# A helical minibinder against a Nocardioides epoxide hydrolase family protein

The surface this binder covers is a largely hydrophobic stretch of helices, strands and loops, bordered by arginines and lysines. It belongs to a limonene-1,2-epoxide hydrolase family protein from Nocardioides.

Target sequence: MTEPRDVVRAFLEHLDAGETDRANALLAPDVEWRNTRLPTVRGAKVAEALDMLTARGVGVRVELHHVGADGSTVLTDRHDTLTWKAYGSRFHVDGTFEVRDGLITLWDDRFSWGEASVASVAGLLRLLRGAR

Starting binder: DEEEEEEIIEEFEKLFKELAEDFKEIFEYIFGDDEGFDIDEFEEYFKYIYKYALELIKEELSQ

Predicted structure:
């Protein structure tokens, strides 16, 4: 029996490793992907979105600080770094996941757009330095 | 020197346009069918990030 916490940890580890097919295999057909102040992405479009990101050279590195479960609900405390070439934007994310039958049905990331904006500027400076 | 500064700013603009174009296409793919998503608001956000980053680049070059 696969514990909900282990499913979410595996999902995030696959994203961190760029193993998008394996991450997508942990998504339920009815998954909802929520991001602060953006529209919810639903169903098969979630995997399609992750595939599109990968195809465009966008990756994510995940620093998972804590992961805890309350039944089927999994809470994560982490930092995500969005990457594209030398660009990297690192910001704090609080994630809430629901897991049903070993598959993720909810992926709700909450973060500060203020922090993300500062991180985006820093990422642009890093991109410029990397290209030189 | 002023010539080197201009080259760095031109390179930044080229890199930013490339990044912004890729992210715009990604956001349109993911959210473009959602009536609650306004790509023009995201373009304004990208312009703000560009201007802020450019100001920081110019400050570093003047040191």
């Amino acid at each position: 029996m696969t514990e909900p916490r282990d499913v979410v940890r595996a999902f995030l580890e696959h994203l961190d490793a760029g193993e998008t097919d394996r991450a997508n295999a942990l998504l339920a057909p009815d998954v909802e992907w929520r991001n602060t102040r953006l529209p919810t992405v639903r169903g098969a479009k979630v995997a399609e979105a992750l595939d599109m990101l990968t195809a465009r050279g966008v990756g994510v590195r995940v620093e998972l600080h804590h992961v805890g479960a309350d039944g089927s609900t999994v809470l994560t405390d982490r930092h995500d770094t969005l990457t594209w070439k030398a660009y990297g934007s690192r910001f704090h994310v609080d994630g809430t996941f629901e897991v049903r039958d070993g598959l993720i049905t909810l992926w709700d990331d909450r973060f500060s757009w203020g922090e993300a904006s500062v991180a985006s500027v820093a990422g642009l400076l890093r991109l410029l330095r990397g290209a030189r | 020197d002023e010539e080197e500064e201009e080259e760095i700013i031109e390179e930044f603009e080229k890199l930013f346009k490339e990044l912004a174009e890729d992210f715009k296409e990604i956001f349109e793919y993911i959210f473009g069918d959602d009536e609650g998503f306004d790509i023009d608001e995201f373009e304004e956000y990208f312009k703000y990030i560009y201007k802020y980053a450019l100001e920081l680049i110019k400050e570093e070059l003047s040191q």

The 63-residue binder has two helices. The first runs from target Leu124 and Leu128, past Trp84, to Met52. The connecting loop rests on target Pro39, and the second helix follows the target from Trp113 to Arg129.

All structures and effects on binding here are computed, not measured. Each variant is built on the current lead, initially the starting binder, and its swaps carry forward only if it does better.

## The first helix and its neighbours

Introducing Phe12Leu into the binder lowers its predicted affinity. Leucine still lies against target Leu124 and Leu128, as phenylalanine does, but nearby binder Ile8 and Phe16 lose their contacts with target Arg132 and Leu124, respectively. The larger ring probably fills this hydrophobic patch better and helps seat its neighbours.

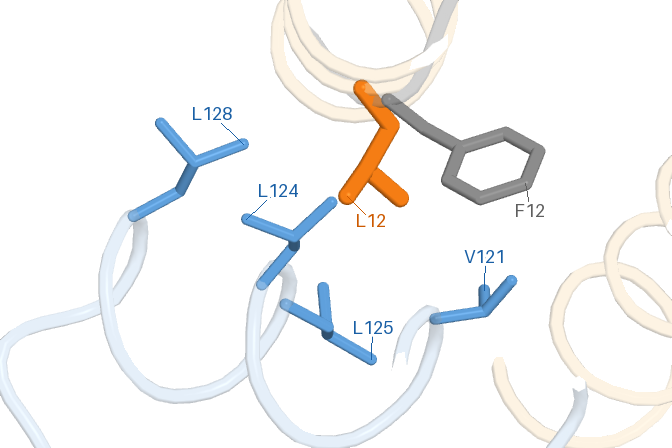
Phe12Leu near target Leu124 and Leu128, with the old binder laid onto the new pose, the old side chain gray, the new one orange and target residues blue. In every panel, a dashed line is a polar contact in that particular model; a bond that most other predictions lack is treated as absent in the text.

The Glu11Asp variant is predicted to perform on par with the current lead. The shorter acid keeps the salt bridge to target Arg132 but no longer leans on target Leu128, suggesting that this bit of packing is dispensable. The binder keeps Glu11.

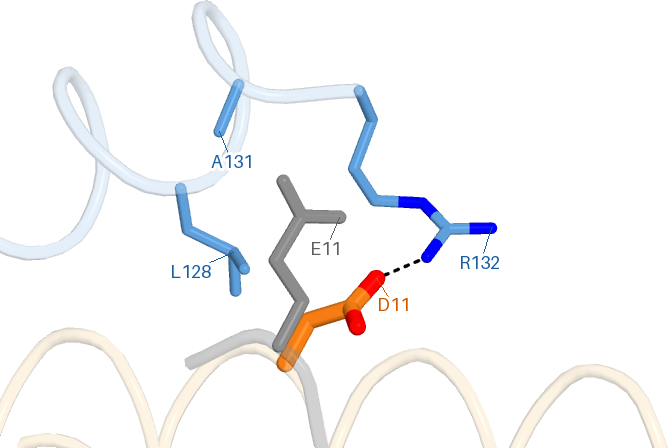
Glu11Asp beside target Leu128, Ala131 and Arg132.

Following Leu15Met, Glu18Asp, Leu19Tyr and Phe31Thr, the binder is expected to bind far less tightly. The original residues reach across the target: position 15 to Leu127 and Leu128, 18 to Lys85, 19 to Trp84 and Tyr87, and 31 to the loop around Pro39. The variant cannot be placed reliably, so no new contacts show which swap does the harm.

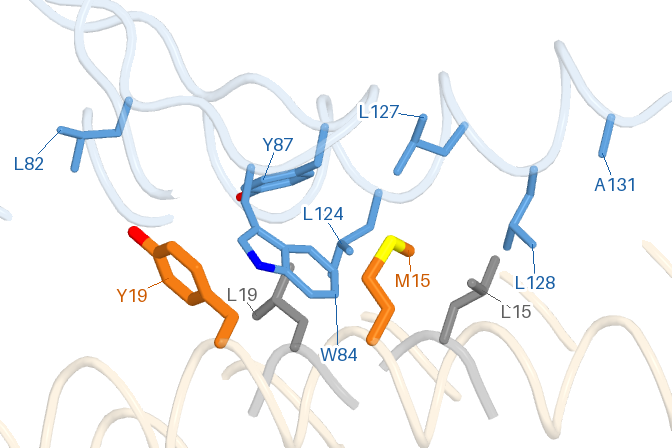
Leu15Met and Leu19Tyr with target Trp84, Tyr87, Leu127 and Leu128.

Introducing Phe12His, Phe37Tyr and Ala53Glu lowers the modelled affinity. Binder His12 keeps target Leu124 but loses Leu128, and binder Tyr37 only grazes target Pro39. Position 53 trades target Leu124 for Val121 and a hydrogen bond to Ser120. Adding polarity at nonpolar contacts plausibly costs more than that bond returns, though the swaps cannot be separated.

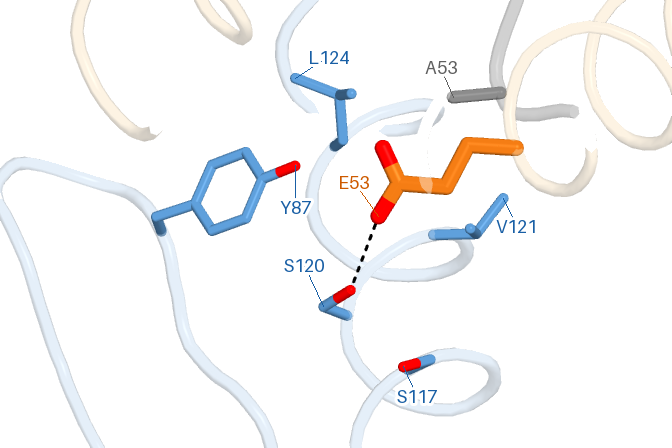
Ala53Glu among target Ser120, Val121 and Leu124.

The Asp22Phe variant is predicted to perform better than the current lead and takes its place. Aspartate makes a salt bridge with target Arg56 and a hydrogen bond to Trp84. Phenylalanine gives up both and nestles against target Arg56, Val58 and Trp84. Burying nonpolar surface here seems to be worth more than the polar pairings. Notice that an arginine offers a surface to pack against as well as a charge.

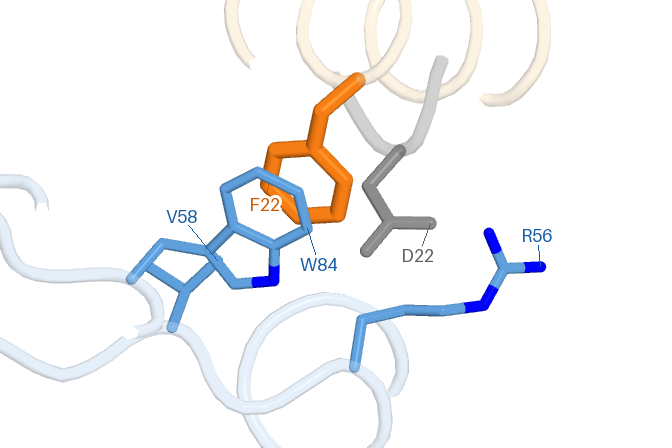
Asp22Phe beside target Arg56, Val58 and Trp84.

## The connecting loop and the helices on either side

Following Asp34Leu, Tyr45Trp and Leu56Thr, the binder is expected to bind more tightly, and all three join Phe22 in the current lead. Binder Leu34 extends the contact with target Pro39 to Val41. Binder Trp45 replaces a hydrogen bond to the backbone of target Trp113 with packing against Trp113 and Ser120, while still hydrogen bonding to Ser117. Position 56 stays on target Leu125. Broader nonpolar coverage is a likely reason for the gain, but no single swap can claim it.

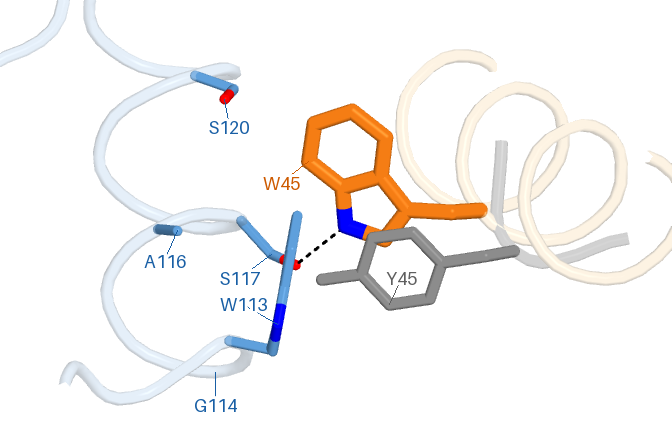
Tyr45Trp with target Trp113, Ser117 and Ser120.

Introducing Phe16His, Leu19Val and Ile49Val lowers the predicted affinity. Binder His16 hardly reaches target Leu124, where the phenylalanine rests, and position 19 loses target Leu127. Position 49 keeps target Ser117 and Val121 and adds Ser120. Thinner cover over the target's leucines may explain the drop.

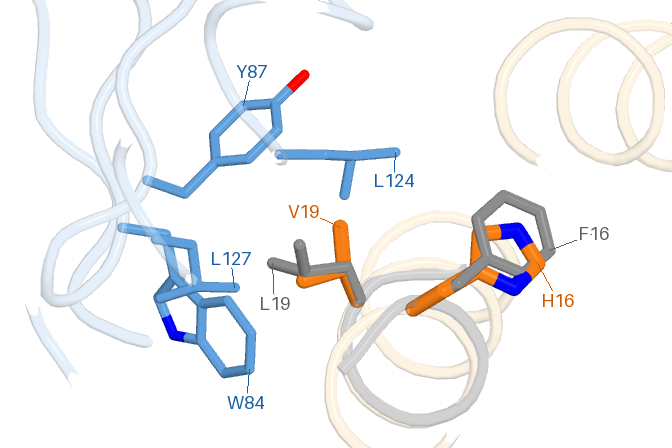
Leu19Val and Phe16His near target Trp84, Tyr87, Leu124 and Leu127.

The variant with Ile8Ala, Glu11Tyr, Leu34Ile and Ile49Asn is predicted to perform far worse than the current lead. The binder shifts on the target. Position 8 loses target Arg132, position 34 loses target Val41, and position 49 leaves target Val121, although binder Tyr11 still meets target Leu128. A polar asparagine at a packing position is a reasonable suspect, but only one of several.

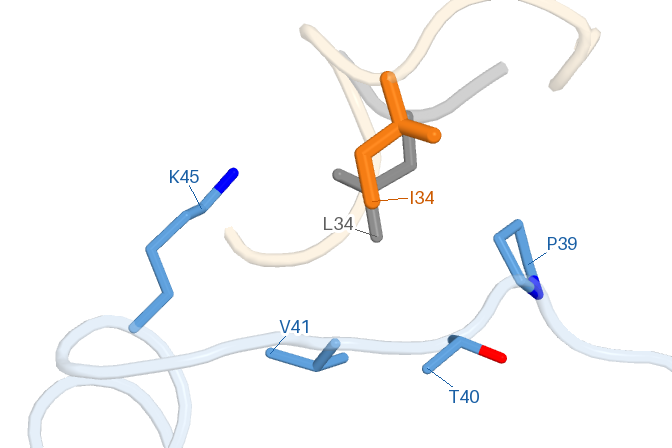
Leu34Ile beside target Pro39 and Val41.

## The Arg56 and Trp84 patch and the helical flanks

Following Phe22Met, Gly36Ser and Tyr52Met, the binder is expected to bind about as tightly as the current lead, which stays unchanged. Binder Met22 covers target Arg56, Val58 and Trp84 just as phenylalanine does, so a ring may not be essential there. Position 36 remains marginal, and position 52 loses target Val118 and most of its hold on Val121 with no evident net cost.

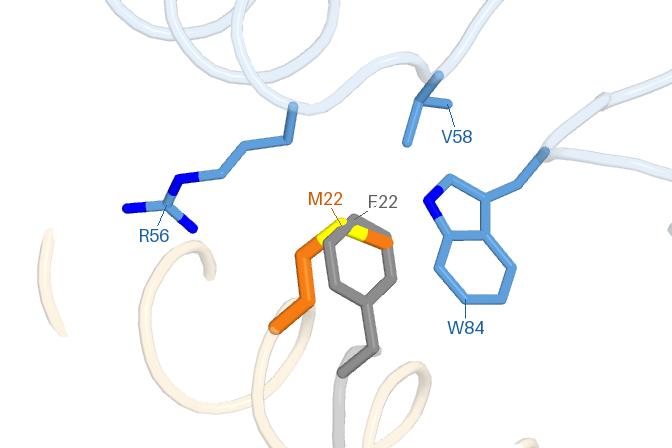
Phe22Met with target Arg56, Val58 and Trp84.

Introducing Glu7Leu, Phe22Ala, Glu25Ala and Trp45Gly sharply lowers the computed affinity. Binder Ala22 retains only target Trp84, position 25 loses its salt bridge to target Arg56, and binder Gly45 makes no lasting contact. Position 7 is peripheral either way. The loss probably reflects stripping side chains from two patches at once, and glycine may also loosen the second helix.

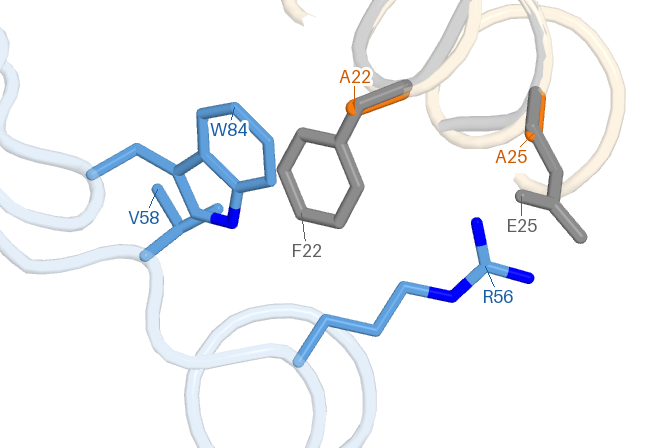
Phe22Ala and Glu25Ala near target Arg56, Val58 and Trp84.

The Leu15Glu, Tyr29Trp and Ala53Leu variant is predicted to fare far worse than the current lead. Binder Trp29 spreads from target Met52 onto Glu48 and Ala49, and position 53 stays on target Val121. Binder Glu15, however, abandons target Leu127 and Leu128 and hydrogen bonds to Tyr87. Placing a charge at this hydrophobic position may outweigh the added contacts.

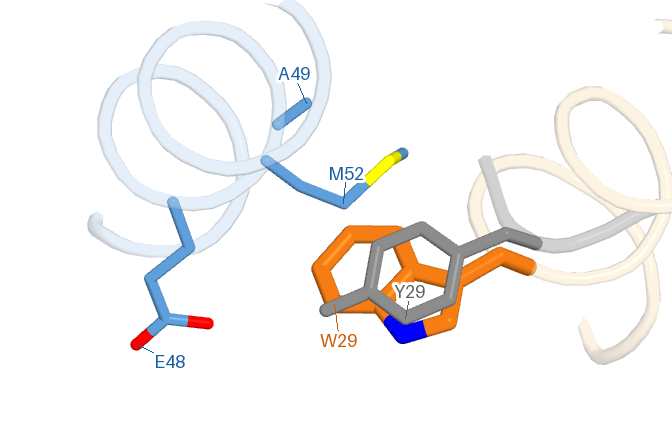
Tyr29Trp beside target Glu48, Ala49 and Met52.

Following Phe16Tyr, Gly36Ile and Ala53Glu, the binder is expected to bind much less tightly. No dependable pose emerges, so the cause is uncertain. In the current lead, positions 16 and 53 face target Leu124 and Val121, which offer nothing to a hydroxyl or carboxylate. Both Ala53Glu variants do poorly, though each carries other swaps.

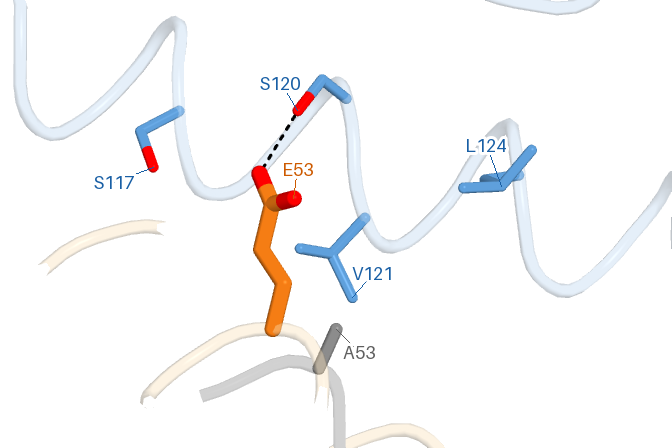
Ala53Glu with target Ser117, Ser120, Val121 and Leu124.

Introducing Phe22Tyr, Ile26His, Tyr48Arg and Ile57Glu greatly lowers the predicted affinity. Again the new contacts cannot be trusted. Beforehand, binder Ile26 sits against target Met52, Leu53 and Arg56, and binder Ile57 against target Leu125 and Leu128. Every swap makes a contact residue more polar, a plausible collective cause that says little about Tyr22 alone.

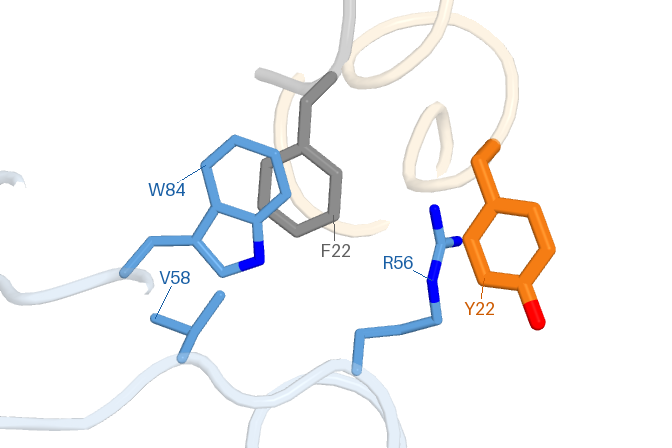
Phe22Tyr near target Arg56, Val58 and Trp84, with the variant laid onto the earlier design's pose.

The Leu15Phe, Glu25Gln and Ile57Arg variant is predicted to perform worse than the current lead. Position 15 moves off target Leu128 toward Lys85 and Tyr87, and position 25 exchanges its salt bridge with target Arg56 for a hydrogen bond. Binder Arg57 loses target Leu125 and brings a positive charge close to target Arg129 and Arg132, so repulsion may contribute.

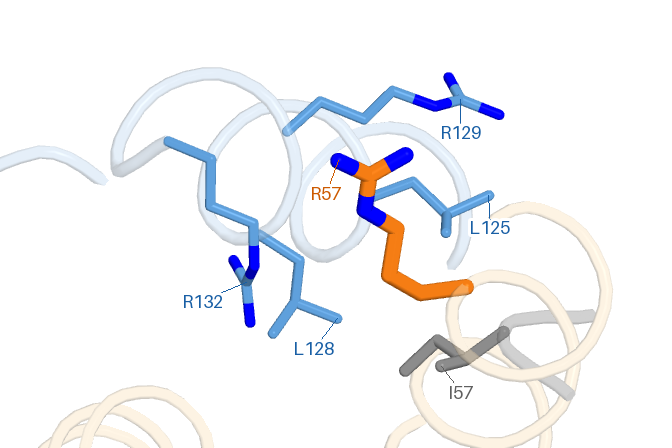
Ile57Arg among target Leu125, Leu128, Arg129 and Arg132.

Following Glu18Asn, Phe22Leu, Phe31Leu and Ile57Glu, the binder is expected to bind far less tightly. The swaps remove the acid paired with target Lys85, take rings away from the target's Trp84 and Pro39 patches, and put a charge where isoleucine meets target Leu125 and Leu128. With no reliable placement of the variant, these remain only candidate explanations.

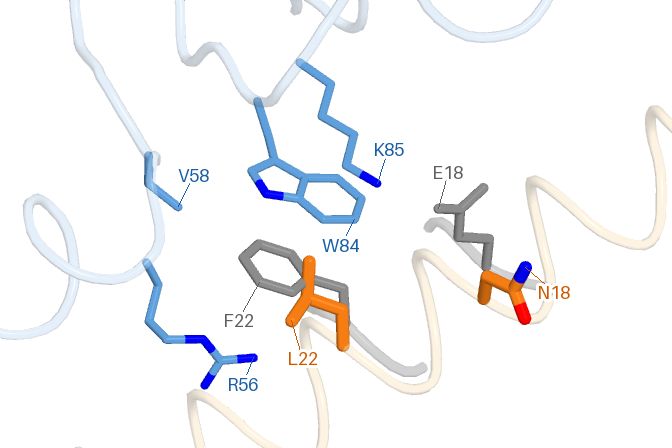
Phe22Leu and Glu18Asn near target Arg56, Trp84 and Lys85, with the variant laid onto the earlier design's pose.

## Along the target helix that carries Val121

Introducing Ile49Val leaves the predicted affinity about the same, and the current lead keeps isoleucine. Valine stays on target Ser117 and trades Val121 for Ser120. Since this swap is tolerated alone, the earlier loss with Phe16His, Leu19Val and Ile49Val more likely comes from the other two or from the combination.

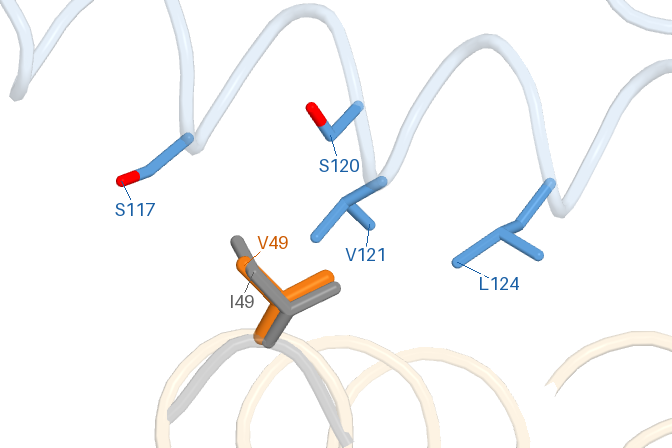
Ile49Val beside target Ser117, Ser120 and Val121.

The Glu11Asp, Tyr48Pro and Thr56Leu variant is predicted to perform far worse than the current lead. Position 11 nearly lets go of target Leu128, position 56 keeps target Leu125, and position 48 leaves target Ser117. Binder Trp45 also loses its hydrogen bond to that serine. Proline is the likeliest cause: it disrupts helical hydrogen bonding, whereas Glu11Asp alone is neutral in the starting binder, which also carries Leu56.

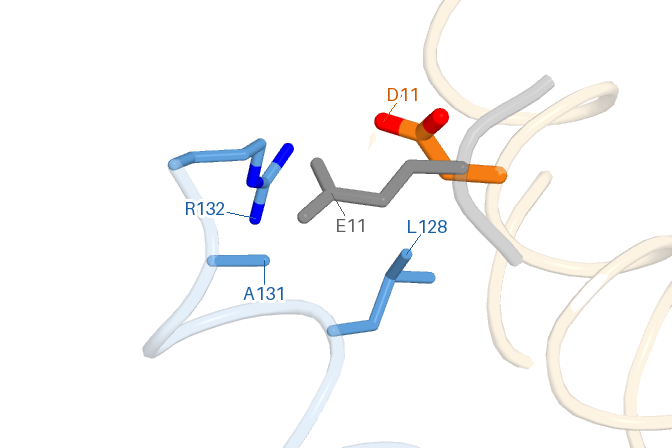
Glu11Asp with target Leu128, Ala131 and Arg132.

Following Leu19Val, Tyr29Arg, Phe42Met and Tyr52Leu, the binder is expected to bind more tightly and becomes the current lead. Binder Val19 keeps target Tyr87 and Leu124 but loses Trp84 and Leu127. Binder Arg29 stays on target Met52, near the like charge of Arg56. Position 42 loses its faint touch on target Trp113, and position 52 keeps target Val121 but not Val118. These contacts do not explain the gain. The result does show that Val19 is acceptable in this company, which turns suspicion for the earlier loss toward Phe16His.

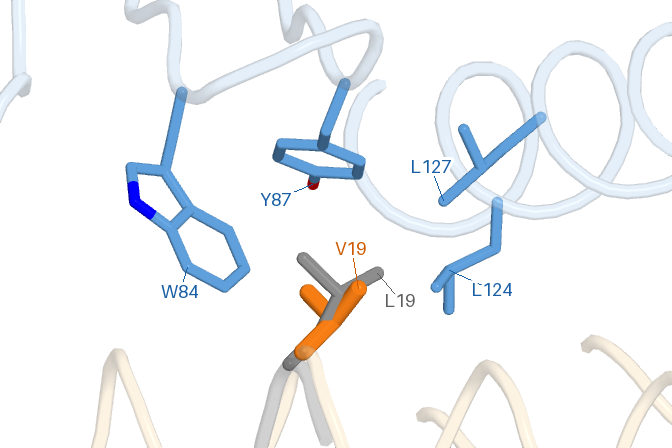
Leu19Val among target Trp84, Tyr87, Leu124 and Leu127.

## The whole interface

This variant is the best overall and is predicted to bind far better than the starting design. It carries Leu19Val, Asp22Phe, Tyr29Arg, Asp34Leu, Phe42Met, Tyr45Trp, Tyr52Leu and Leu56Thr.

Final binder: DEEEEEEIIEEFEKLFKEVAEFFKEIFERIFGDLEGFDIDEMEEWFKYIYKLALETIKEELSQ

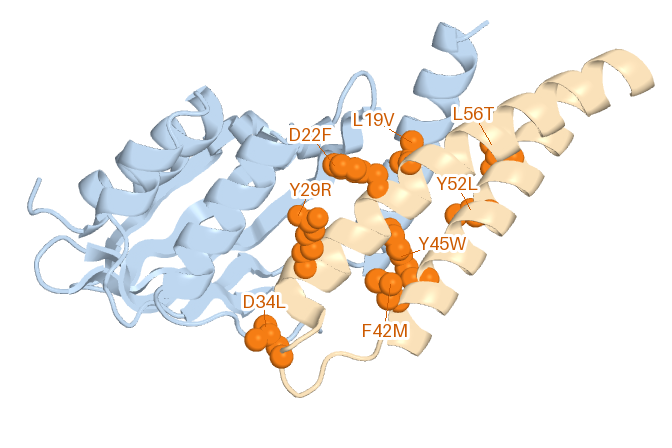
The final complex, with the target pale blue, the binder pale orange and side chains that differ from the start as orange spheres.

The predictions favor a continuous hydrophobic face edged with acids. The clearest evidence, from single swaps, supports phenylalanine at binder position 12, over target Leu124 and Leu128, and at position 22, against target Arg56, Val58 and Trp84. Methionine also appears acceptable at 22.

Grouped swaps give more tentative support to nonpolar side chains at binder positions 15, 16 and 57 on the target's leucine-rich helix, at 26 by target Met52, and at 31 and 34 on the target's Pro39 loop. They also favor tryptophan at 45, beside target Trp113. Position 49 takes isoleucine or valine, and 19 and 52 can accept smaller hydrophobic residues. Around the edge, the best design keeps acids at 11, 18, 25 and 60, paired with target Arg132, Lys85, Arg56 and Arg129, respectively.

The predictions disfavor designs that put charged or polar groups at binder positions 12, 15, 16, 26, 49, 53 or 57, strip the large side chains from 22 and 45, or place proline within the second helix.